How does an antibody hold a site where an exposed loop, rich in glycine and glutamine, runs beside a stretch of beta strands? On the protein ApaG, it must replace the water around backbone groups and side-chain amides with suitable partners, while covering scattered hydrophobic residues. All structures and binding outcomes here are computational predictions, and none comes from an assay.

The ApaG sequence: MDISTPCIKCQVHSKYIEEQSEPSKNRYVFAYIITIKNLSKTTVQLMSRSWLITDSNGKQLTIEGDGVVGQQPVIEANDEYTYTSGTVIETPVGVMQGHYVMTDHKGIDFITEVDPFRLAIPNILN

The starting antibody Fv: VH: QVQLVQSGAEVKKPGASVKVSCKASGYTFTSYAIHWVRQAPGQGLEWMGYILPGSGKTKYNEKFKGKATMTSDTSASTAYMELSSLRSDDTAVYYCARNQDGTASLDYWGQGTTVTVSS VL: DIVMTQSPSTLSASVGDRVTITCKASQSIINLVAWYQQKPGKAPKLLISDFGKLQSGVPSRFSGSGSGTEFTLTISSLQPDDFATYFCQQHYDDVSTFGQGTKLEIK

In silico complex, binder last:
């Protein structure tokens, strides 16, 4: 029997981009770097993304689209794919979460969840 | 080595159509979008749209909806852009381009295909 | 669509000069803005990508910056090889757009 869902691990690093932010106007710019690791024995392909971004006032932004950064990467067994993108929120702290829709080697779609991760300026309690 | 090789120059009469090809090599064709960019004589670059060969999904600059049709043939690793109802102001060089890995910036470009529309 | 308005349209400068080319976005965006160099008869060459990242093989005298509605390409000390046309491109939105270009000419 087929293994029902390939094992995919997502690592996320976020970074506050101080030089492109404007706190006096409630603009806080973050880059996020995502590494998608294919820990399965077969090739997968990322098809689309869905993001929910929540700031500390509870304001939510939903982002959906085909691929990531103009790609639908094919990720070989035991290989990985890394990309960088960014977002702006109106508070110094927020949370980002979501999923990718991926296709396995048989062309069957599956969901890879991305654990919630924090968008925060450094030294928030300073 | 990533390469994008486009079809040769075309001369067409107004009202005709043209289909420009962009053959990709040196990478997994279905992993990257193919963008189409127009440059009229003496003018700047104009983004026309992209195709995602992995899904067949497209995104068009509104200016070119109904004028341009982007398709791909995954078995041939080739993207196509068809222009219909040609007018003299469609005379331009048409580029295909692929994004850099991990970003949507365009670092691989075809050589360009000159399409000339004259009566 | 996000319109990128590039200025100046033509810039005359001498070798060794510091030059700055500006793109203004029609709405507030983040620096997912690329910069290209194009020489006559050639395809564009990518110089700067996301958040001002300098591309491999591009001299360090090139830099890109900006946020909100204003984005700049700076050449800190102009060299003879830098006389070309420069374009910005935003890919913040799935519908991408180019600035109209800046021709950099020798004075």
């Amino acid at each position: 029997m087929d293994i029902s869902t390939p094992c995919i691990k997502c690592q996320v690093h976020s970074k506050y981009i101080e030089e492109q932010s404007e706190p006096s106007k409630n603009r806080y710019v973050f880059a996020y770097i995502i590494t998608i690791k294919n820990l399965s024995k077969t090739t997968v392909q990322l098809m689309s993304r869905s993001w929910l971004i929540t700031d500390s006032n509870g304001k939510q932004l939903t982002i959906e689209g085909d691929g990531v950064v103009g790609q639908q990467p094919v990720i070989e067994a035991n290989d990985e794919y890394t990309y960088t993108s960014g977002t702006v929120i109106e508070t110094p702290v927020g949370v980002m979460q979501g999923h990718y829709v991926m296709t396995d080697h048989k062309g069957i779609d599956f969901i890879t969840e991305v654990d919630p991760f924090r968008l925060a300026i450094p030294n928030i309690l300073n | 080595q990533v390469q994008l090789v486009q079809s040769g120059a075309e001369v067409k009469k107004p009202g005709a159509s043209v289909k420009v090809s962009c053959k990709a090599s040196g990478y997994t064709f279905t992993s990257y979008a193919i963008h189409w960019v127009r440059q009229a004589p003496g003018q700047g670059l104009e983004w026309m749209g992209y195709i995602l060969p992995g899904s067949g999904k497209t995104k068009y600059n509104e200016k070119f909806k109904g004028k341009a049709t982007m398709t791909s043939d995954t078995s041939a690793s080739t993207a196509y852009m068809e222009l219909s109802s040609l007018r003299s102001d469609d005379t331009a060089v048409y580029y295909c381009a692929r994004n850099q890995d991990g970003t949507a910036s365009l670092d691989y470009w075809g050589q360009g295909t000159t399409v000339t529309v004259s009566s | 669509d996000i319109v990128m308005t590039q200025s100046p349209s033509t810039l005359s400068a001498s070798v060794g000069d510091r030059v700055t080319i500006t793109c203004k976005a029609s709405q507030s965006i983040i620096n997912l803005v690329a910069w290209y160099q194009q020489k006559p008869g050639k395809a564009p060459k990518l110089l700067i990508s996301d958040f001002g990242k300098l591309q491999s093989g591009v001299p360090s005298r090139f830099s890109g910056s900006g946020s909100g509605t204003e984005f700049t390409l700076t050449i800190s000390s102009l060299q003879p090889d830098d006389f070309a046309t420069y374009f910005c491109q935003q890919h913040y939105d799935d519908v991408s757009t180019f600035g109209q270009g800046t021709k950099l000419e020798i004075k």

HC and LC mark the binder's heavy and light chains, and numbering is sequential along each chain. Each mutant is made from the running best and compared with it.

## Mutant 1

Which better describes HC T30I/LC D93N: a stronger binder than the starting design, or a weaker one?

A much stronger one is predicted, and it becomes the running best. HC Ile30, in CDR-H1, keeps the backbone hydrogen bond to target Gln45 and adds hydrophobic contact with target Val74. LC position 93 has no lasting contact in either form. The isoleucine offers a plausible explanation, but neither substitution is tested alone.

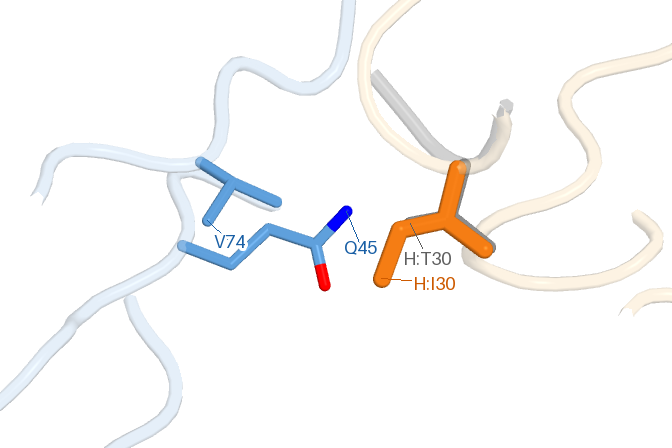
HC T30I beside target Gln45 and Val74, with the old side chain gray, the new one orange and target residues blue. Each close-up shows one of several predicted models, with close polar atoms joined by dashes; the text counts only contacts that most of the models share.

## Mutant 2

Would HC A33Y/G102N/A104M tighten or loosen the grip?

Loosen it greatly, the prediction says. In the running best, HC Ala33 hydrogen-bonds through its backbone to target Gly70, HC Gly102 does so to target Gln71 and Thr84, and HC Ala104 rests against target Val69. The mutant cannot be placed reliably, so crowding by the larger side chains is only a guess.

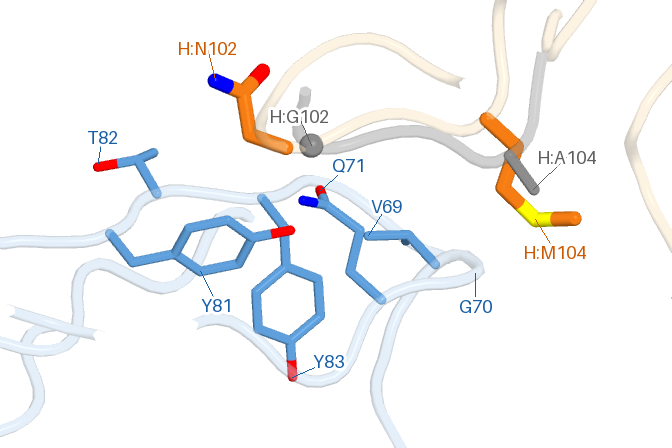
HC G102N/A104M near target Val69, Gly70, Gln71 and Tyr81 to Tyr83.

## Mutant 3

Does HC S31Q/LC L32T compromise binding?

Yes, predicted binding falls sharply. HC Ser31 hydrogen-bonds to the backbone of target Val74. The longer glutamine gives that up and lies against target Pro73, though backbone pairing with target Gln72 survives. LC Thr32 loses leucine's faint contact with target Ser85. The missing serine hydroxyl may matter, but the effects are not separated.

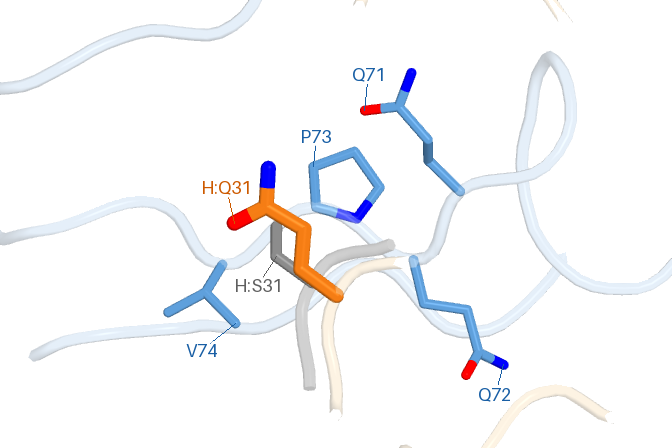
HC S31Q beside target Gln71 to Val74.

## Mutant 4

Does HC A33T make this a weaker binder?

Yes, far weaker in the model. Threonine keeps alanine's contacts with target Gly70 and even adds a hydrogen bond. Meanwhile, HC Asn99 switches its bond from the backbone of target Val69 to Gly70, and HC Leu52 leaves target Gln71. A branched side chain probably disturbs the close fit against this loop.

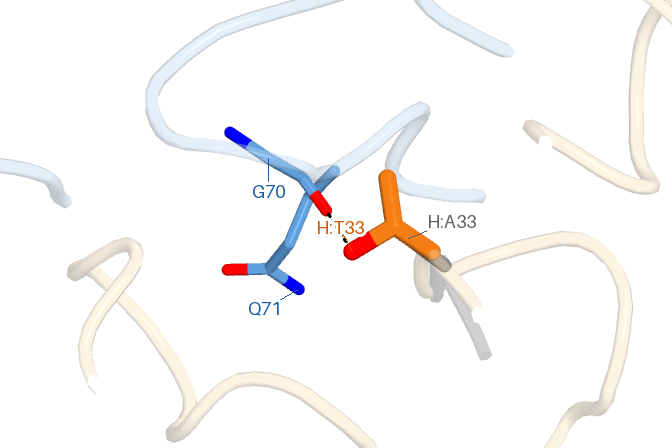
HC A33T beside target Gly70 and Gln71.

## Mutant 5

Does HC K57N/LC I29N/LC L32R weaken the interaction?

Yes, the computed interaction is much weaker. HC Asn57 replaces lysine's salt bridge to target Asp66 with a neutral hydrogen bond, and LC Asn29 loses a backbone bond to target Arg27. LC Arg32 bonds to target Thr84 and Ser85, where leucine only grazes Ser85, but HC Asp101 moves from target Gln71 to Tyr81. No single substitution can be blamed.

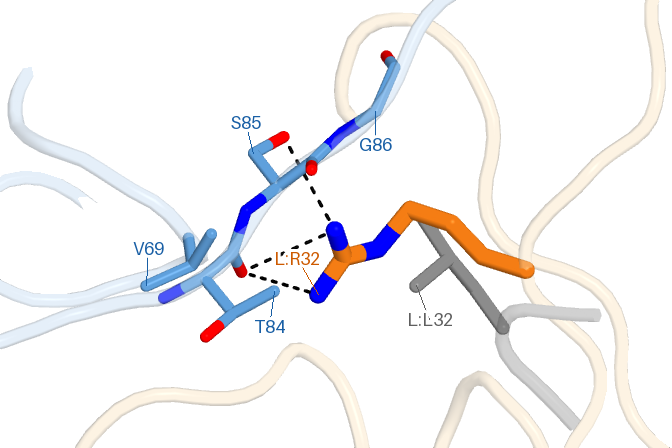
LC L32R near target Val69 and Thr84 to Gly86.

## Mutant 6

Is HC I30W/Y32Q worth making?

Probably not, since a large drop in binding is predicted. Bulky tryptophan replaces the isoleucine against target Val74, and glutamine replaces the aromatic ring lying on target Gln71. Either could upset CDR-H1, but the modelled complex is too uncertain to show how.

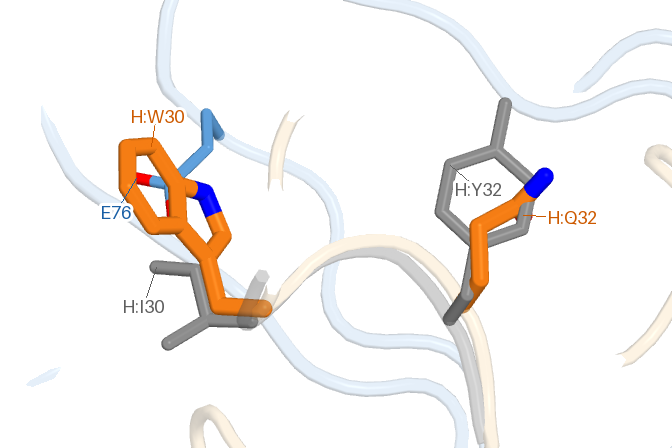
HC I30W/Y32Q near target Glu76, with the old binder laid onto the new pose.

## Mutant 7

Is HC T28I/G54N a stronger binder than the running best, or a weaker one?

A far weaker one, by prediction. HC Ile28 touches target Val74 just as threonine does. HC Asn54, in CDR-H2, hydrogen-bonds to target Gln45, which glycine hardly reaches, but neighboring HC Ser55 loses its bonds to target Gln72. That may be a poor trade.

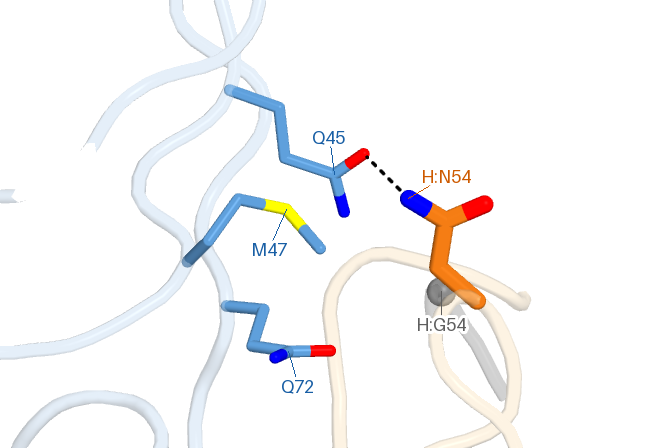
HC G54N beside target Gln45, Met47 and Gln72.

## Mutant 8

Would HC I30H/A104W tighten or loosen the hold on ApaG?

It is expected to loosen it. HC His30 still meets target Val74 but lacks the backbone bond to target Gln45. HC Trp104 extends alanine's contact with target Val69 onto Gly70. Elsewhere, HC Ser31 loses its bond to target Val74, and HC Lys57 its salt bridge. A displaced CDR-H1 is one possible cause.

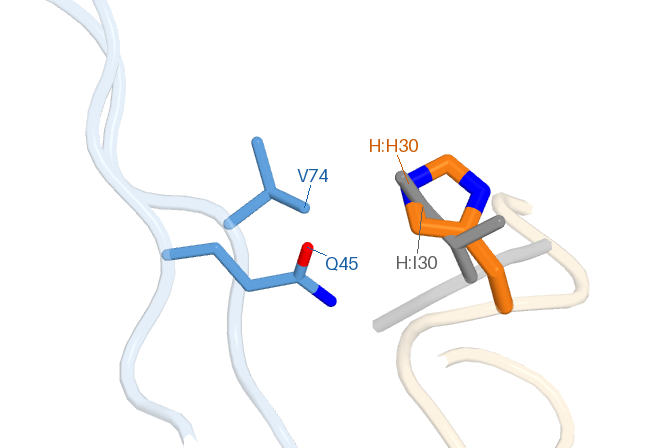
HC I30H beside target Gln45 and Val74.

## Mutant 9

Is binding compromised by HC G54F?

Yes, modelled binding declines. Phenylalanine lies against target Gln45 and Met47, which glycine only brushes, while HC Thr28 loses touch with target Val74. A ring beside methionine is often favorable, so the contacts explain little. Glycine's backbone freedom may suit this loop better than either phenylalanine or asparagine.

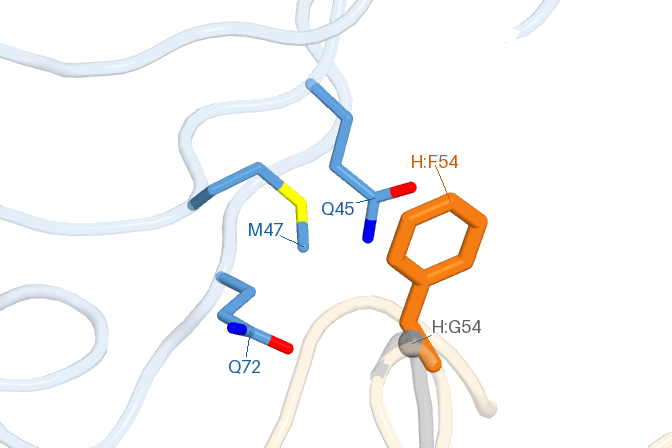
HC G54F beside target Gln45, Met47 and Gln72.

## Mutant 10

Does HC A33G make the antibody a weaker binder?

No, a stronger one is predicted, and it becomes the running best. Glycine keeps the backbone pairing with target Gly70, and HC Leu52 takes over alanine's packing there. Together with the threonine result, this suggests that less bulk lets the target loop settle better. The gain comes despite losing the salt bridge from HC Lys57 to target Asp66.

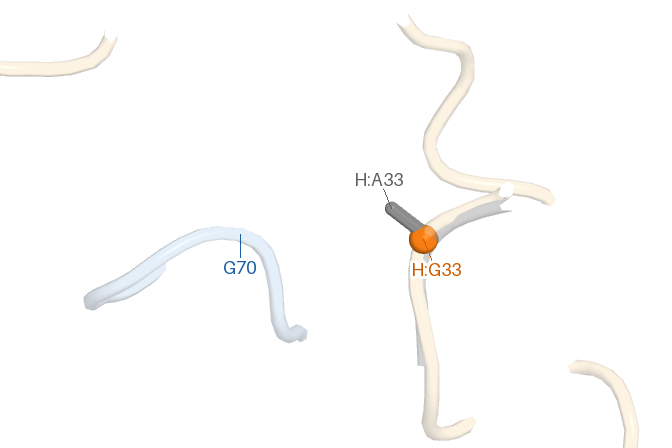
HC A33G beside target Gly70.

## Mutant 11

Does HC T103S weaken the interaction?

No, the computed interaction is essentially unaffected, and the running best stays. Both side chains only skim target Val69 and Gln71 from CDR-H3, so threonine's extra methyl group appears to contribute little.

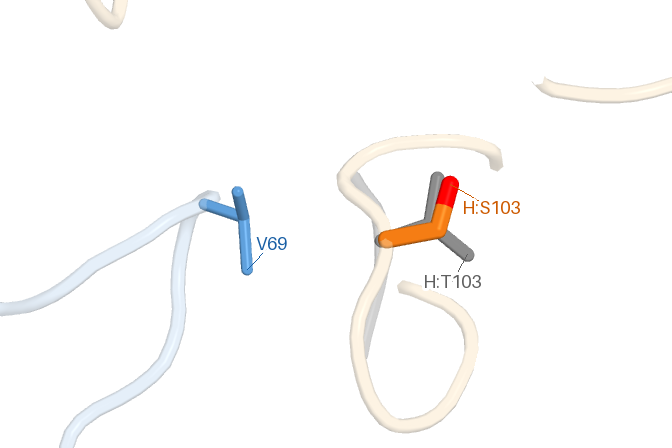
HC T103S near target Val69.

## Mutant 12

Is HC S55T/LC I29N/LC N93D worth making?

Probably, yes. A gain in binding is predicted, and all three are carried forward. HC Thr55 keeps serine's side-chain bond to target Gln72, though not its backbone bond. LC Asn29 and the restored LC Asp93 remain peripheral, the aspartate near positively charged target Arg49. In CDR-L1, the backbones of LC Ser28 and Ile30 now bond to target Arg27. That rearrangement may help, but the credit cannot be divided.

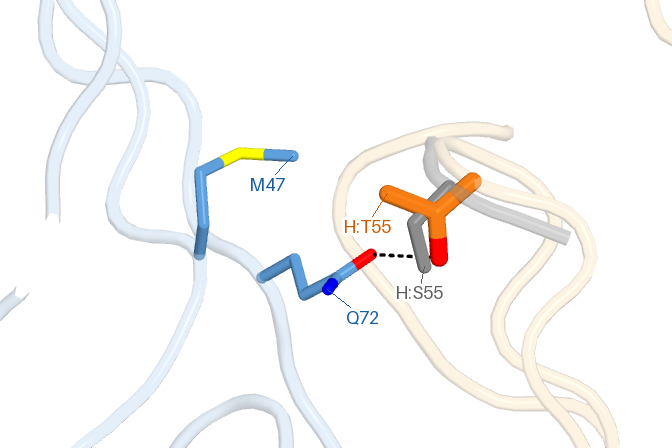
HC S55T beside target Met47 and Gln72.

## Mutant 13

Which better describes HC A104Q: stronger than the running best, or weaker?

Neither; it is predicted to bind about equally and is not kept. Glutamine rests on target Val69 as alanine does, and its amide finds no hydrogen-bond partner on ApaG. The position seems to have room to spare.

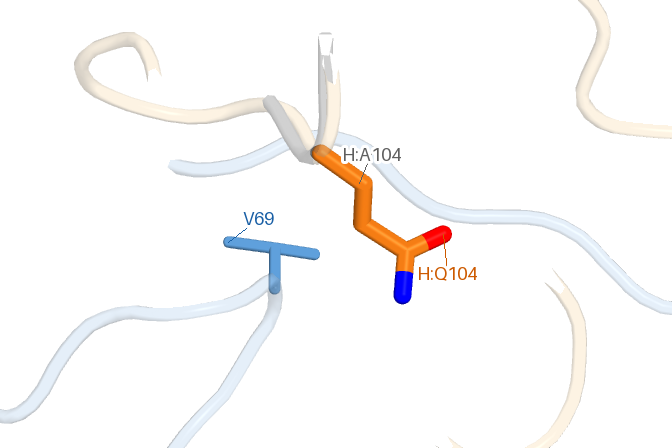
HC A104Q beside target Val69.

## Mutant 14

Would HC A104W/LC N31A tighten or loosen the grip?

Likely neither, according to the model, so the running best stands. HC Trp104 again reaches target Gly70 as well as Val69, while LC Ala31 gives up asparagine's packing against target Val29, Gly86 and Val88. The effects may cancel, or both may be small.

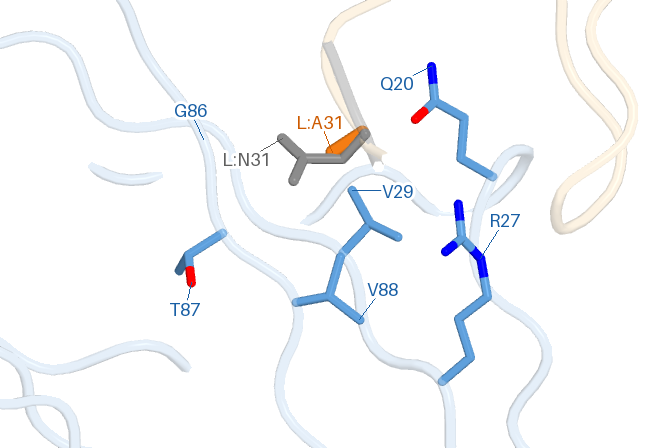
LC N31A near target Gln20, Val29, Gly86 and Val88.

## Mutant 15

Does LC N31Y compromise binding?

No, predicted binding is intact but about the same, so asparagine stays. Tyrosine leaves target Val29, lies along Gly86 to Val88, and hydrogen-bonds to Gln20 and Gly86. The heavy chain meanwhile loses bonds to target Gln72 and Val69, which may offset those gains.

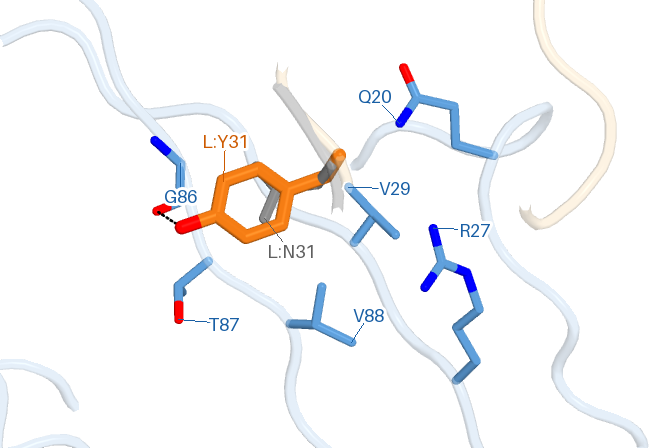
LC N31Y near target Gln20, Val29 and Gly86 to Val88.

## Mutant 16

Does HC N99L make this a weaker binder?

Yes, it is computed to be much weaker. HC Asn99, in CDR-H3, touches target Gly70 and hydrogen-bonds to the backbone of Val69. Leucine sits against target Gly70 and Gln71 but cannot supply that bond. Being similar in size, it probably falls short for lack of the amide.

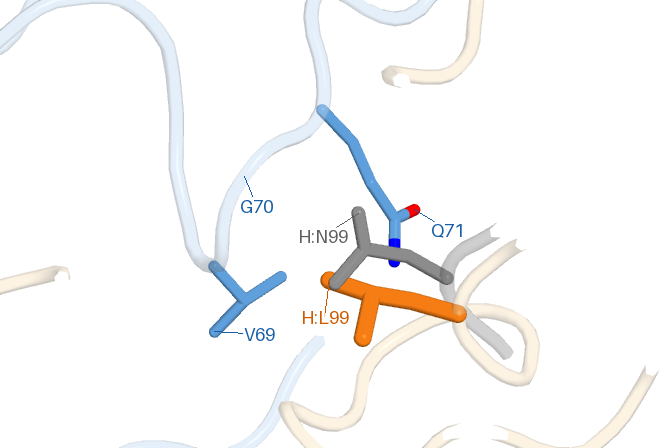
HC N99L beside target Val69, Gly70 and Gln71.

## Mutant 17

Does HC G102L weaken the interaction with ApaG?

Yes, a severe weakening is predicted. The backbone of HC Gly102 bonds to target Gln71 and Thr84, linking loop and strand. Leucine may block so close an approach, as asparagine might, though no dependable structure emerges to confirm it.

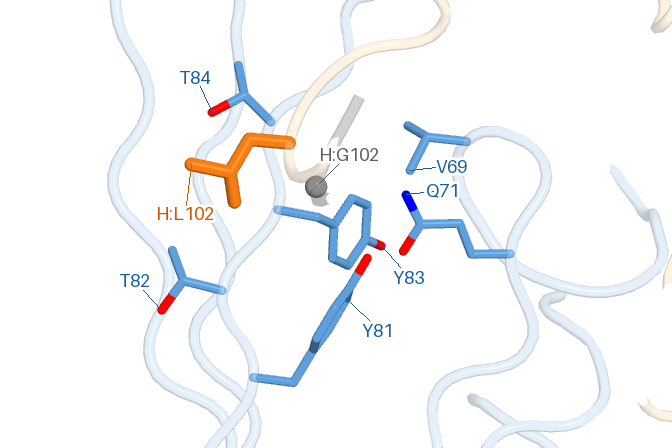
HC G102L near target Val69, Gln71 and Tyr81 to Thr84.

## What does ApaG want from a binder?

The best design overall carries HC T30I/A33G/S55T and LC I29N, and its predicted binding is far better than that of the start.

Its sequence: VH: QVQLVQSGAEVKKPGASVKVSCKASGYTFISYGIHWVRQAPGQGLEWMGYILPGTGKTKYNEKFKGKATMTSDTSASTAYMELSSLRSDDTAVYYCARNQDGTASLDYWGQGTTVTVSS VL: DIVMTQSPSTLSASVGDRVTITCKASQSNINLVAWYQQKPGKAPKLLISDFGKLQSGVPSRFSGSGSGTEFTLTISSLQPDDFATYFCQQHYDDVSTFGQGTKLEIK

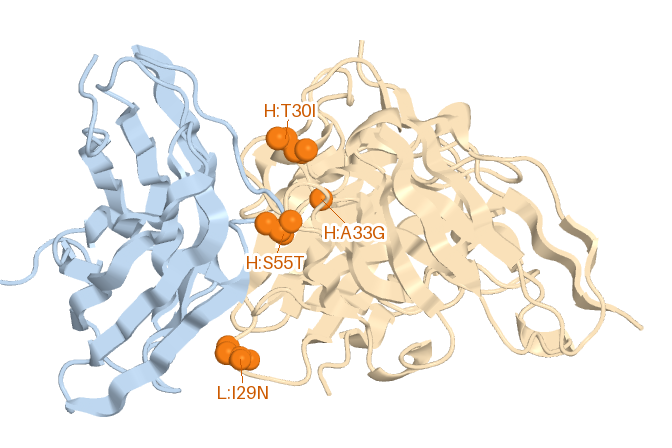
The final complex, with ApaG pale blue, the binder pale orange and side chains that differ from the start as orange spheres.

The predictions favor a close backbone fit to target Val69 through Val74. That means glycine at HC 33 and 102, glycine at nearby HC 54, and asparagine at HC 99 to meet the target backbone. With less certainty, because these positions change only in combination, they favor hydrophobic isoleucine at HC 30, small hydroxyl side chains at HC 31 and 55, and tyrosine at HC 32. The light chain adds backbone bonds to target Arg27 and packing around target Gln20 and Val88.

HC 103, HC 104 and LC 31 tolerate some variation without predicted gain. The predictions argue against adding bulk where the backbones meet or replacing a hydrogen-bonding amide with hydrocarbon, even when the new side chain makes fresh contacts.